The target is H0W78_06995, a nucleoid-associated protein from a Planctomycetota bacterium. The site considered here joins a glycine-rich loop and short stretches of strand to two helices. The binder is an antibody Fv, numbered sequentially along each chain. All structures and effects on binding described here come from computation, not from laboratory measurement.

Target sequence: MDLDSLMRGLGPIQDTMKKAESERAAAQFDGKAGGGAVVIHLKGDLTVSKVTIAPAAAQAATGDPSMLEDLVMVAINDALKQHTARFGASPDEQIQKLMGGSDLASLMGPLMRGLGR

Starting design: VH: EVQLQESGPSLVKPSQTLSLTCSVTGDSFSVALLSWIRKFPGNKLEYMGYIRRRGSTSYHPSLKSRISITRDTSKNQYYLQLNSVTTEDTATYYCASGFIFVWGAGTTVTVSS VL: DIVLTQSPATLSVTPGDSVSLSCRASQSIDKYLHWYQQKSHESPRLLIKYADESASGIPSRFSGSGSGTDFTLSINSVETEDFGMYFCQQPYSVPLTFGGGTKLEIK

Predicted starting complex, target first:
């Protein structure tokens, strides 16, 4: 086993992972409910950047917040559904989707053979 | 998806009460708010009012004295009552859900002697 | 109440023409404006939501623009099935209101 070959292989893997993480963090999704009465602006890192509520929806919720609670729940779940569709639901699916857009899979074979894997 | 279907009489006499039913099938979350809308013979649309999930209502001020919107949660049905109708209440009546309306098929009601 | 004024009231065109329909609000409603199409004996069909977002399944020849008080629905190369009524509607403030409509008819 050539240690120098192993060490030279780590750089491209690290670069590929940094690129994939940057692309994921830049992604944006809009989860909507009530035909856009509530919009949840979700980022690829699962943080919410903005919540938008139409003025008429806010007026209609006066004295009955359950309507907005339902709309917010639906909008959040819609944003998460879009995130899952793009990045996968499980760690295995997320890795698989990342590899579809990167060279990571082609780099891991030599690395694993170098470690006796 | 949600589907909405209006039903009720096609002819009502002046001074009587107009009663319509909106039957809802499909996704309950698309019906957080149920509205009634009517279209007059001249193609003018009027928003009549709505009922929220917990049963509270809001009515157009011009109709407030004679309109009632109710629901039966066990049947997934919503009801419009309009009292003391005149020939000016002749219209096609729609139920609709949400603020971007998903419209029912509509039912035409003629108020005539 | 927010008044929506649509113009023209009637627009006579030949299939293949491109047209624009106007909706003006009595106060700013940001981008909170929807466009509906209604053909004879049918319920209204959502075309454009929030001024410029196409509804699901709407042909690309329909587009919307505007914000604030002035809004436009554009139809590129009108087809025979496009003739009918077009309504704007504001979801900005209760009571929700509609424009008076524009009739698109064959010349």
């Amino acid at each position: 086993m050539d240690l120098d070959s192993l060490m030279r292989g780590l750089g491209p893997i690290q670069d590929t992972m940094k690129k994939a993480e940057s692309e994921r963090a830049a992604a944006q999704f809009d989860g909507k409910a009530g035909g856009g009465a509530v919009v949840i602006h979700l980022k690829g890192d699962l943080t919410v950047s903005k919540v938008t509520i139409a003025p008429a929806a806010a007026q209609a919720a006066t004295g009955d917040p359950s309507m907005l609670e339902d709309l917010v729940m639906v909008a959040i779940n819609d944003a998460l559904k879009q995130h899952t569709a793009r990045f996968g639901a499980s760690p295995d699916e997320q890795i698989q989707k990342l590899m579809g857009g990167s060279d990571l899979a082609s780099l891991m074979g030599p690395l694993m053979r170098g470690l006796g894997r | 998806e949600v589907q909405l279907q209006e039903s009720g009489p096609s002819l009502v006499k002046p001074s009587q009460t107009l009663s319509l039913t909106c039957s809802v099938t499909g996704d309950s979350f698309s019906v957080a708010l149920l509205s009634w809308i009517r279209k007059f013979p001249g193609n003018k649309l009027e928003y009549m009012g709505y009922i929220r999930r917990r049963g509270s209502t809001s009515y157009h001020p011009s109709l407030k004295s004679r309109i009632s919107i109710t629901r039966d949660t066990s049947k997934n049905q919503y009801y419009l009552q309009l009292n003391s109708v005149t020939t000016e209440d002749t219209a096609t009546y729609y139920c609709a859900s949400g603020f971007i309306f998903v419209w029912g098929a509509g039912t035409t009601v003629t108020v005539s002697s | 109440d927010i008044v929506l004024t649509q113009s023209p009231a009637t627009l006579s065109v030949t299939p293949g023409d491109s047209v624009s329909l106007s909706c003006r609000a009595s106060q700013s409603i940001d981008k909170y404006l929807h466009w509906y199409q209604q053909k004879s004996h049918e319920s209204p069909r959502l075309l454009i939501k929030y001024a410029d977002e196409s509804a699901s399944g709407i042909p690309s020849r329909f587009s919307g623009s505007g914000s604030g008080t002035d809004f436009t629905l554009s139809i590129n190369s009108v087809e025979t099935e496009d003739f009918g009524m077009y309504f704007c509607q504001q979801p900005y403030s209760v009571p929700l209101t509609f424009g008076g409509g524009t009739k698109l008819e064959i010349k």

On the target, the loop G34–G36 lies between strand residues A33 and A37. An alanine-rich helix runs from P55 to A61, and a turn containing D64 leads to a helix bearing S66, M67, D70 and V74. The starting design has no reliable pose, so its residues cannot be assigned contacts.

The first mutant combines heavy-chain S56N and F99M with light-chain V94H. Together they are predicted to weaken binding. The pose remains uncertain, so contacts offer no explanation, and the starting design is kept.

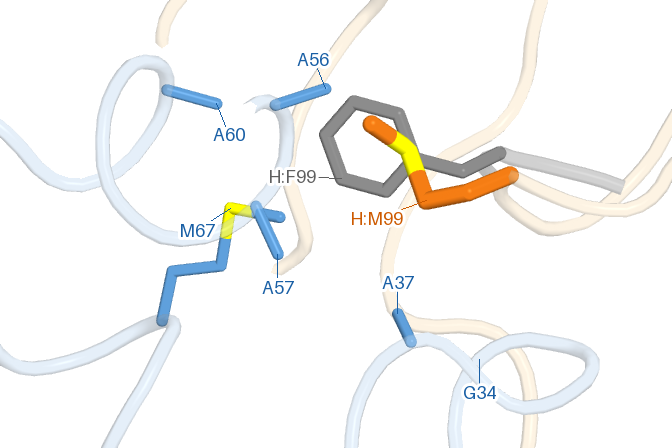
Heavy-chain F99M near target A37, A56, A57 and M67, with the old side chain gray, the new one orange and target residues blue. Only one of the repeated predictions is pictured each time, with dashes for its possible hydrogen bonds; only those that persist from model to model count as bonds in the text.

The next mutant carries heavy-chain R52S and light-chain Y92R and S93R. Its predicted hold on the target is weaker. Positive charge moves from CDR-H2 to CDR-L3, but without a settled pose the cause is unclear. The mutant is dropped.

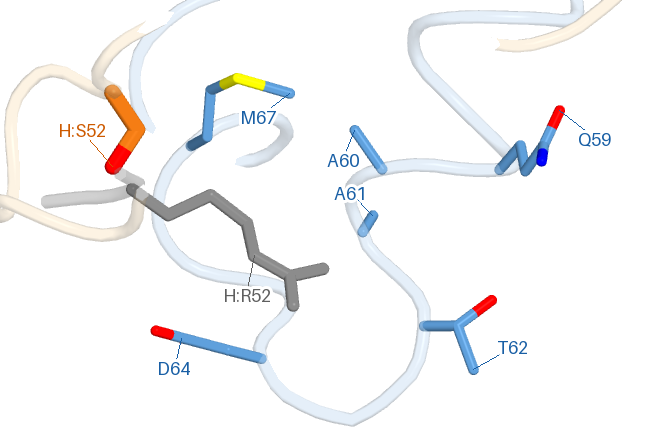
Heavy-chain R52S near target A60, D64 and M67.

Two aromatic rings are removed by heavy-chain F99G and light-chain Y32L. The predicted outcome is a decline in binding. Lost packing surface is a possible cause, though no dependable pose confirms it. The starting design stays.

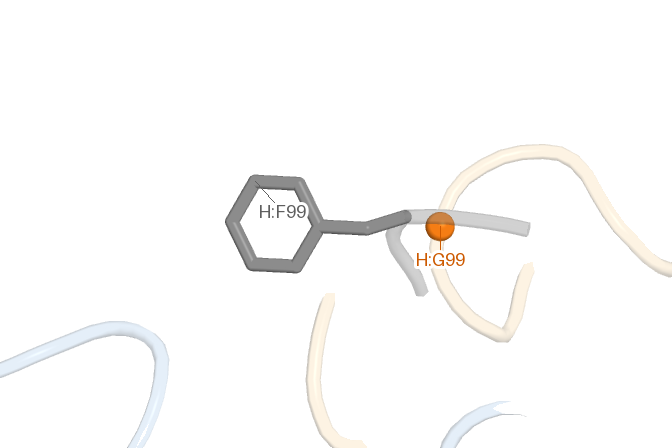
Heavy-chain F99G, with the old binder laid onto the new pose and no target residue close enough to draw.

Heavy-chain F29L, in CDR-H1, is tested alone. For predicted binding it is about neutral. The leucine makes no lasting contact with the target and is not retained.

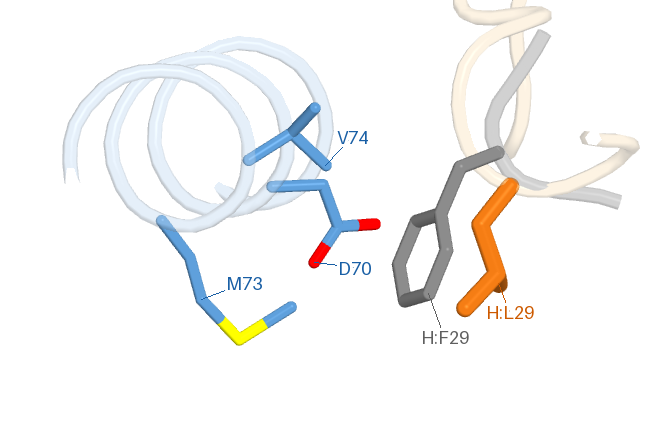
Heavy-chain F29L near target D70, M73 and V74.

The binder is next modified through heavy-chain L34W and R52K and light-chain V94I. Its predicted affinity rises, and a defined pose emerges. Heavy-chain K52 forms a salt bridge with target D64, hydrogen-bonds to the backbone of A60 and packs against M67. Lysine suits this spot, offering a charged tip on a nonpolar stem. Light-chain I94 rests on target A56 and Q59, and its backbone hydrogen-bonds to Q59. Heavy-chain W34 has no steady target contact, so any contribution is probably indirect. The credit cannot be divided, and all three are carried forward in the best design so far.

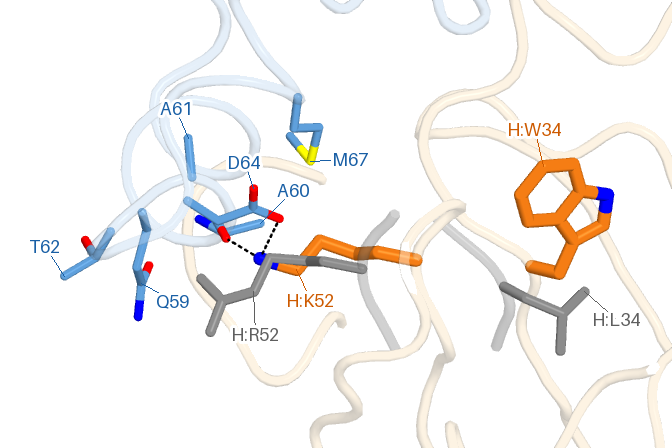
Heavy-chain R52K and L34W, with target A60, D64 and M67.

In this design, heavy-chain Y50 and S56 graze target A60 and D64 respectively, while light-chain Y92 packs on P55 and shares a backbone hydrogen bond with A56. Should the binder carry heavy-chain Y50Q and S56D with light-chain Y92W, its affinity is expected to fall. The pose becomes uncertain again. The new aspartate may repel target D64, or the tryptophan may fit poorly against P55. None of the three is kept.

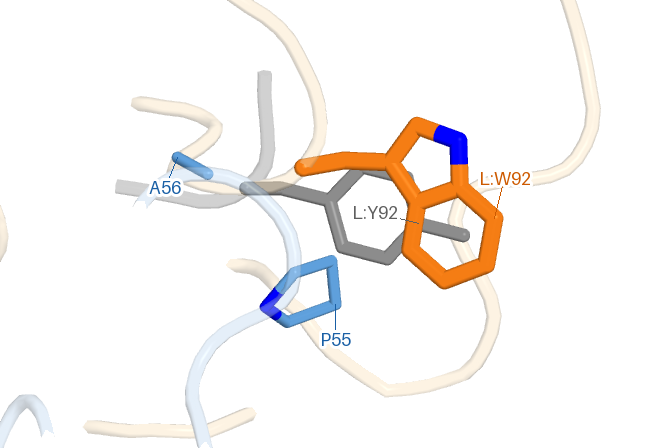
Light-chain Y92W beside target P55 and A56.

Heavy-chain F29L now returns, paired with heavy-chain S56K. Here F29 packs on target V74, and S56 only brushes D64. The pair improves predicted binding. L29 lies against target D70, K56 packs against D64, and heavy-chain S30 gains a hydrogen bond to the backbone of G34. Positive charge near D64 plausibly helps, although no salt bridge from K56 appears. F29L was neutral earlier, but in a design without a defined pose, so its share is unknown. Both substitutions join the best design so far.

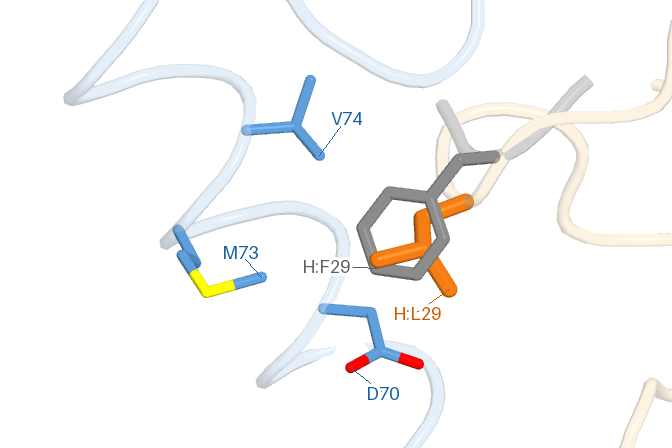
Heavy-chain F29L beside target D70, M73 and V74.

Light-chain L96F enlarges a CDR-L3 residue that scarcely reaches target A56. In this mutant, the modelled hold on the target is stronger. F96 packs on A56, and the ring probably fills space that the small alanine leaves open. Light-chain I94 also reaches target A60 and heavy-chain L29 reaches V74, while light-chain S93 loses a hydrogen bond to Q59. The gain belongs to this single substitution, which is carried forward.

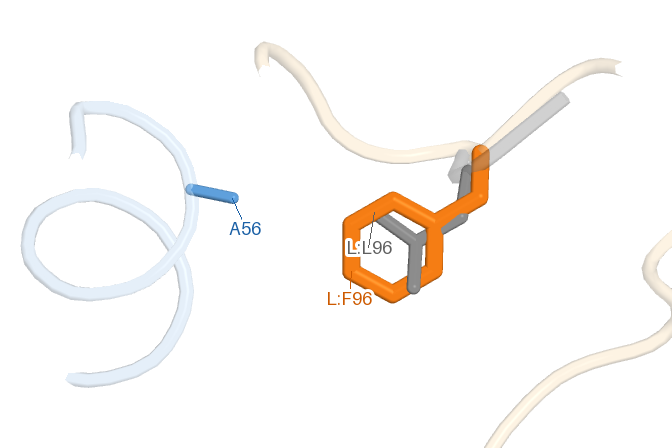
Light-chain L96F beside target A56.

Heavy-chain I100 packs on target G35, whereas light-chain D52 has no stable contact. They are changed by I100L and D52S. The computed outcome is essentially no change in binding. L100 covers G35 much as its isomer did, and S52 stays clear of the target. Heavy-chain F99 adds contacts with target A60 and L71 to no evident benefit, and neither substitution is adopted.

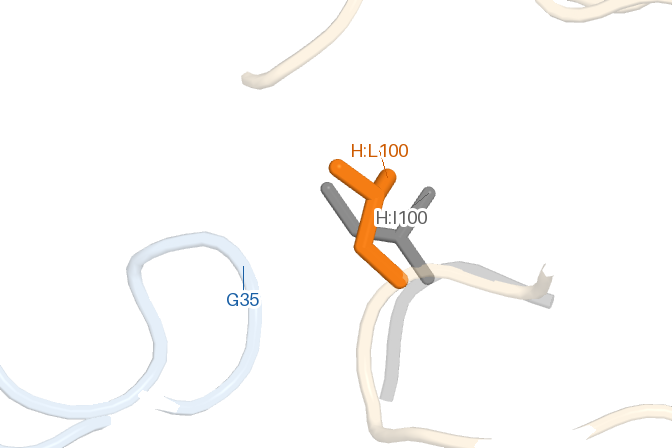
Heavy-chain I100L beside target G35.

The next mutant combines heavy-chain F99Q with light-chain Y32M and I94L. F99 sits among target A37, A56, A57 and M67, Y32 lies on A54 and P55, and I94 covers A56, Q59 and A60. For predicted binding, the combination is severely detrimental. No reliable pose survives. A polar glutamine seems ill suited to the nonpolar patch around F99, but the light-chain substitutions also disturb packing residues. The mutant is discarded.

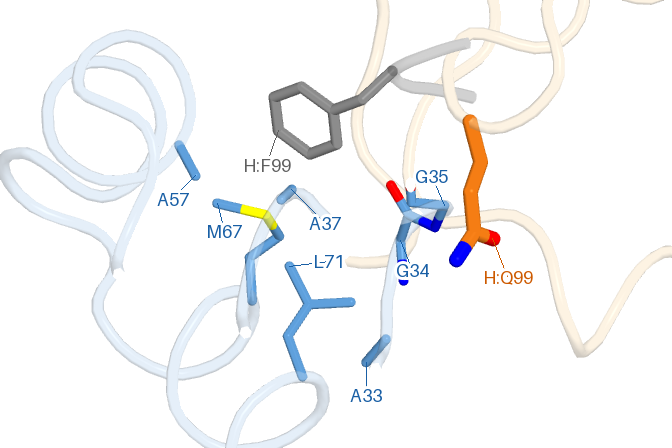
Heavy-chain F99Q laid onto the earlier design's pose, among target G35, A37, A57 and M67.

Light-chain Y50 hydrogen-bonds to the backbone of target G35 and packs on G36, while light-chain P91 and S93 only skim the helix around A56. Through Y50V, P91A and S93D, predicted affinity falls. V50 hardly reaches the glycines, and A91 and D93 remain marginal. Heavy-chain L29 and S30 lose their contacts. New salt bridges, from heavy-chain R53 to target D70 and light-chain E53 to target K32, do not compensate. Valine lacks tyrosine's reach and hydroxyl, which may explain the loss. The best design so far stands.

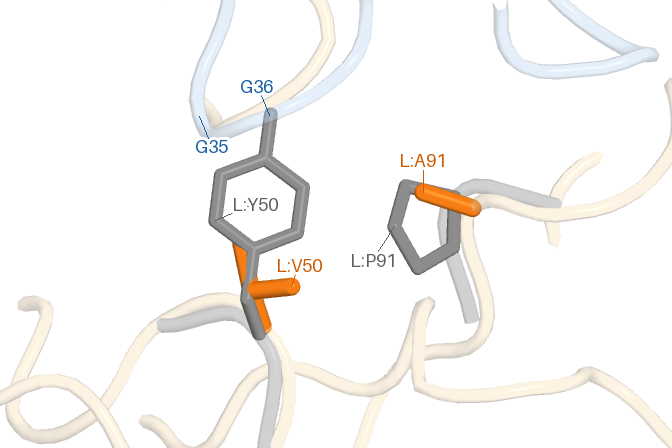
Light-chain Y50V and P91A near target G35 and G36, with the old binder laid onto the new pose.

Heavy-chain Y50 and light-chain E53 and P91 make only glancing contact with target A60, K32 and A56 respectively. Should they become Y50W, E53D and P91L, affinity is predicted to fall. W50 does pack on A60 and D53 forms a salt bridge with K32, while L91 remains peripheral. However, light-chain K49 comes close to the like-charged target K32, heavy-chain L29 leaves D70 and V74, and light-chain Y50 shifts its hydrogen bond from G35 to A37. The local gains appear to cost fit elsewhere, and the mutant is set aside.

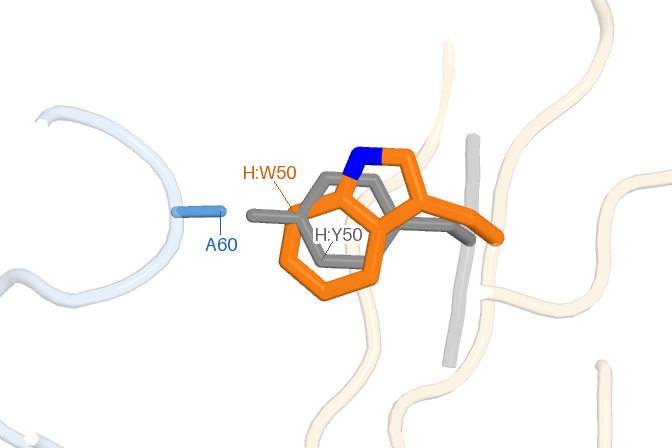
Heavy-chain Y50W beside target A60.

Heavy-chain K52M and F99L are combined with the light-chain reversion F96L. K52 engages target A60, D64 and M67, F99 occupies the patch of alanines and M67, and F96 covers A56. The combination greatly weakens predicted binding. M52 still packs on A60 and M67 but loses the salt bridge and hydrogen bond. L99 keeps the alanines and gains a backbone hydrogen bond to G34, yet misses M67, and L96 barely meets A56. Heavy-chain L29 also loses its contacts. Lost charge and lost aromatic bulk probably both matter, despite a new salt bridge from heavy-chain R53 to target D70. Nothing is carried forward.

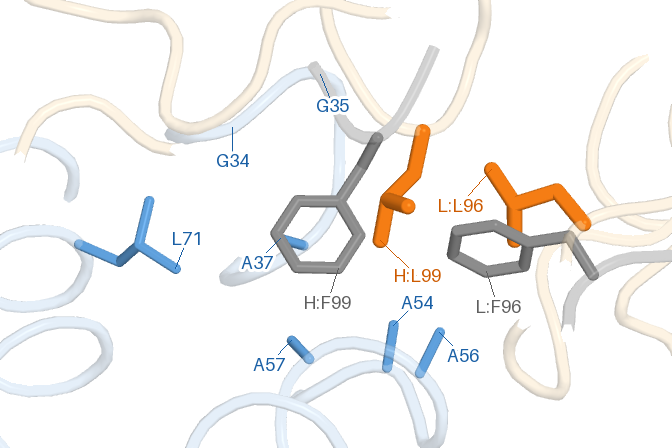
Heavy-chain F99L and light-chain F96L, with target G34, A37, A56 and A57.

Heavy-chain F101L and light-chain D30S alter residues with no persistent target contact. The mutant's predicted hold is about unchanged. The replacements also stay off the target, which likely explains the tolerance, and they are not retained.

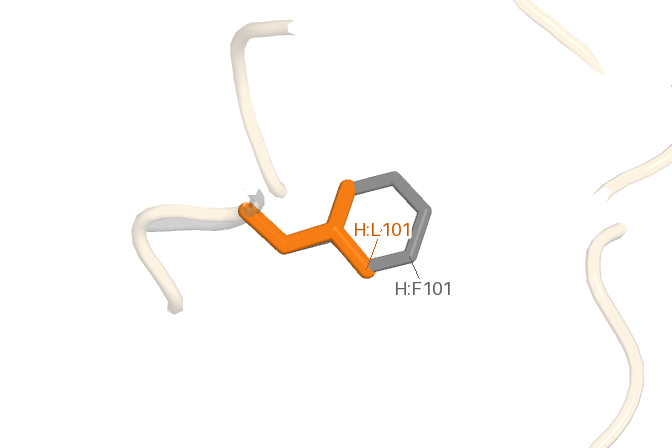
Heavy-chain F101L, with no target residue close enough to draw.

Light-chain P91A is now made alone, at a proline that just touches target A56. The predicted outcome is no appreciable change. Alanine makes the same faint contact, suggesting that the earlier decline involving P91A owed more to light-chain Y50V or S93D. The proline stays.

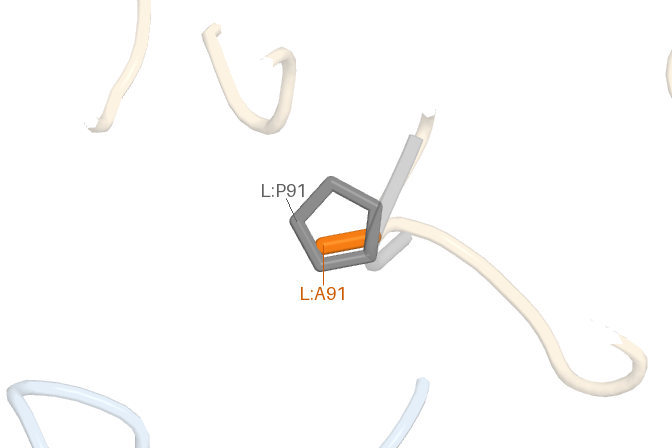
Light-chain P91A, with no target residue near enough to show.

Another mutant carries heavy-chain R54F and F99Y with light-chain Y32H. R54 packs against and hydrogen-bonds to target S66, F99 fills its nonpolar patch, and Y32 rests on A54 and P55. For modelled binding, the set is strongly detrimental. The pose can no longer be placed with confidence. Phenylalanine cannot reproduce arginine's hydrogen bond, and a hydroxyl at position 99 may be costly to bury, but the effects cannot be separated. The mutant is rejected.

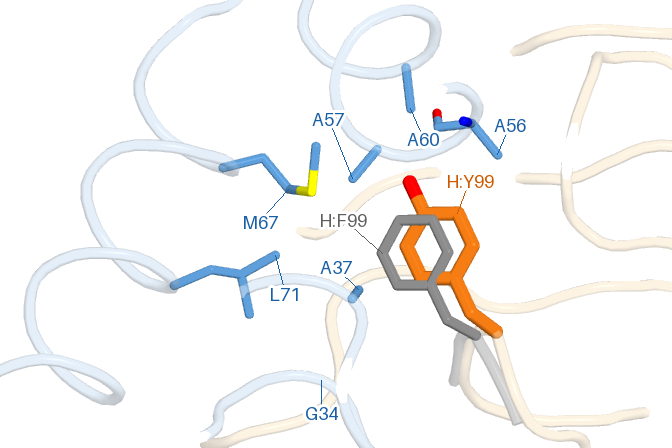
Heavy-chain F99Y laid onto the earlier design's pose, among target A37, A56, A57 and M67.

Heavy-chain I100L, at the contact with target G35, is paired with light-chain D30S, away from the interface. Predicted affinity holds roughly steady. Leucine again covers G35, while heavy-chain F99 gains target A60 and heavy-chain K56 loses D64. Either isomer seems adequate at position 100, and the best design so far is unchanged.

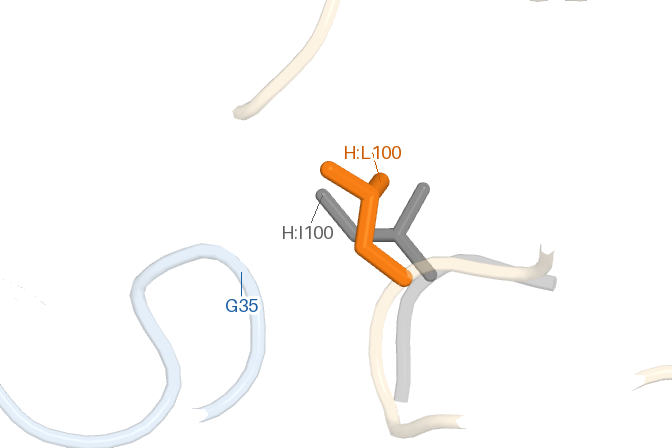
Heavy-chain I100L next to target G35.

Heavy-chain L29 packs on target D70 and V74, and heavy-chain F99 on A37, A56, A57 and M67. Should the binder carry L29F and F99L, its affinity is expected to fall sharply. F29 finds no steady contact, and L99 retains only A37. Heavy-chain S30 and K56 also lose their contacts. Leucine is probably too small to span the patch that F99 covers, although the reversion at position 29 may contribute. Both substitutions are dropped.

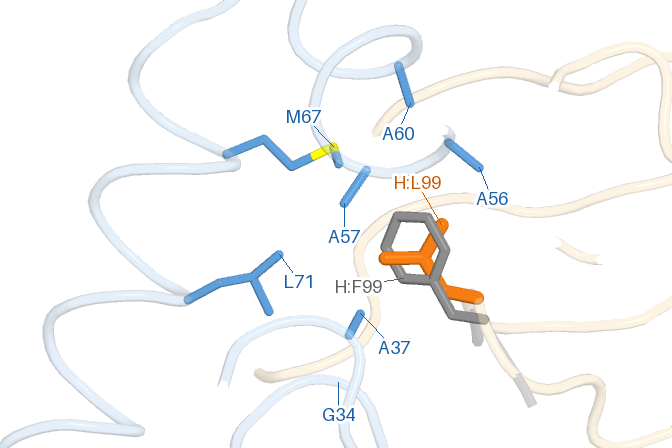
Heavy-chain F99L among target A37, A56, A57 and M67.

The best design overall therefore carries heavy-chain F29L, L34W, R52K and S56K with light-chain V94I and L96F. It is predicted to bind far better than the starting design, and its modelled interface is moderately confident.

Final design: VH: EVQLQESGPSLVKPSQTLSLTCSVTGDSLSVALWSWIRKFPGNKLEYMGYIKRRGKTSYHPSLKSRISITRDTSKNQYYLQLNSVTTEDTATYYCASGFIFVWGAGTTVTVSS VL: DIVLTQSPATLSVTPGDSVSLSCRASQSIDKYLHWYQQKSHESPRLLIKYADESASGIPSRFSGSGSGTDFTLSINSVETEDFGMYFCQQPYSIPFTFGGGTKLEIK

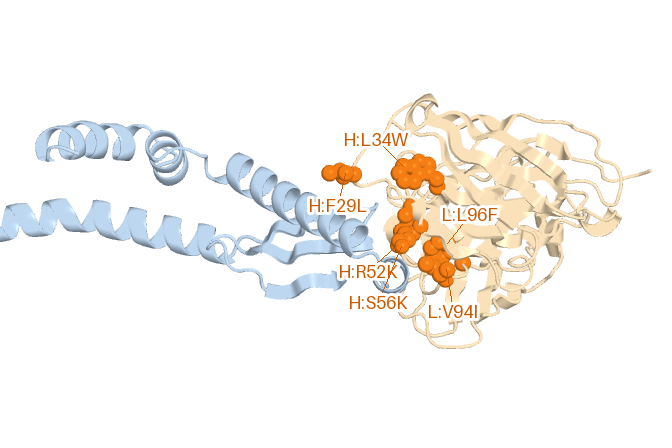
The whole final complex, with the target pale blue, the binder pale orange and side chains that differ from the start as orange spheres.

Against this target, the predictions favor large nonpolar side chains over the alanine-rich surface. Light-chain F96 on target A56 is the one individually established gain, and light-chain I94 packs beside it. Heavy-chain F99 spans target A37, A56, A57 and M67, and every mutant replacing it fares worse, though always with other substitutions present. Light-chain Y32 and Y92 cover target P55, while heavy-chain L29 rests on D70 and V74.

Around this core, the predictions favor lysines at heavy-chain 52 and 56 near target D64, and a hydrogen-bonding arginine at heavy-chain 54 beside S66. The target's glycine loop offers exposed backbone to heavy-chain S30 and light-chain Y50, and accepts isoleucine or leucine at heavy-chain 100. The models argue against shrinking the central aromatic residues or making them polar, against removing positive charge or adding negative charge near D64, and against accepting peripheral salt bridges at the expense of existing packing.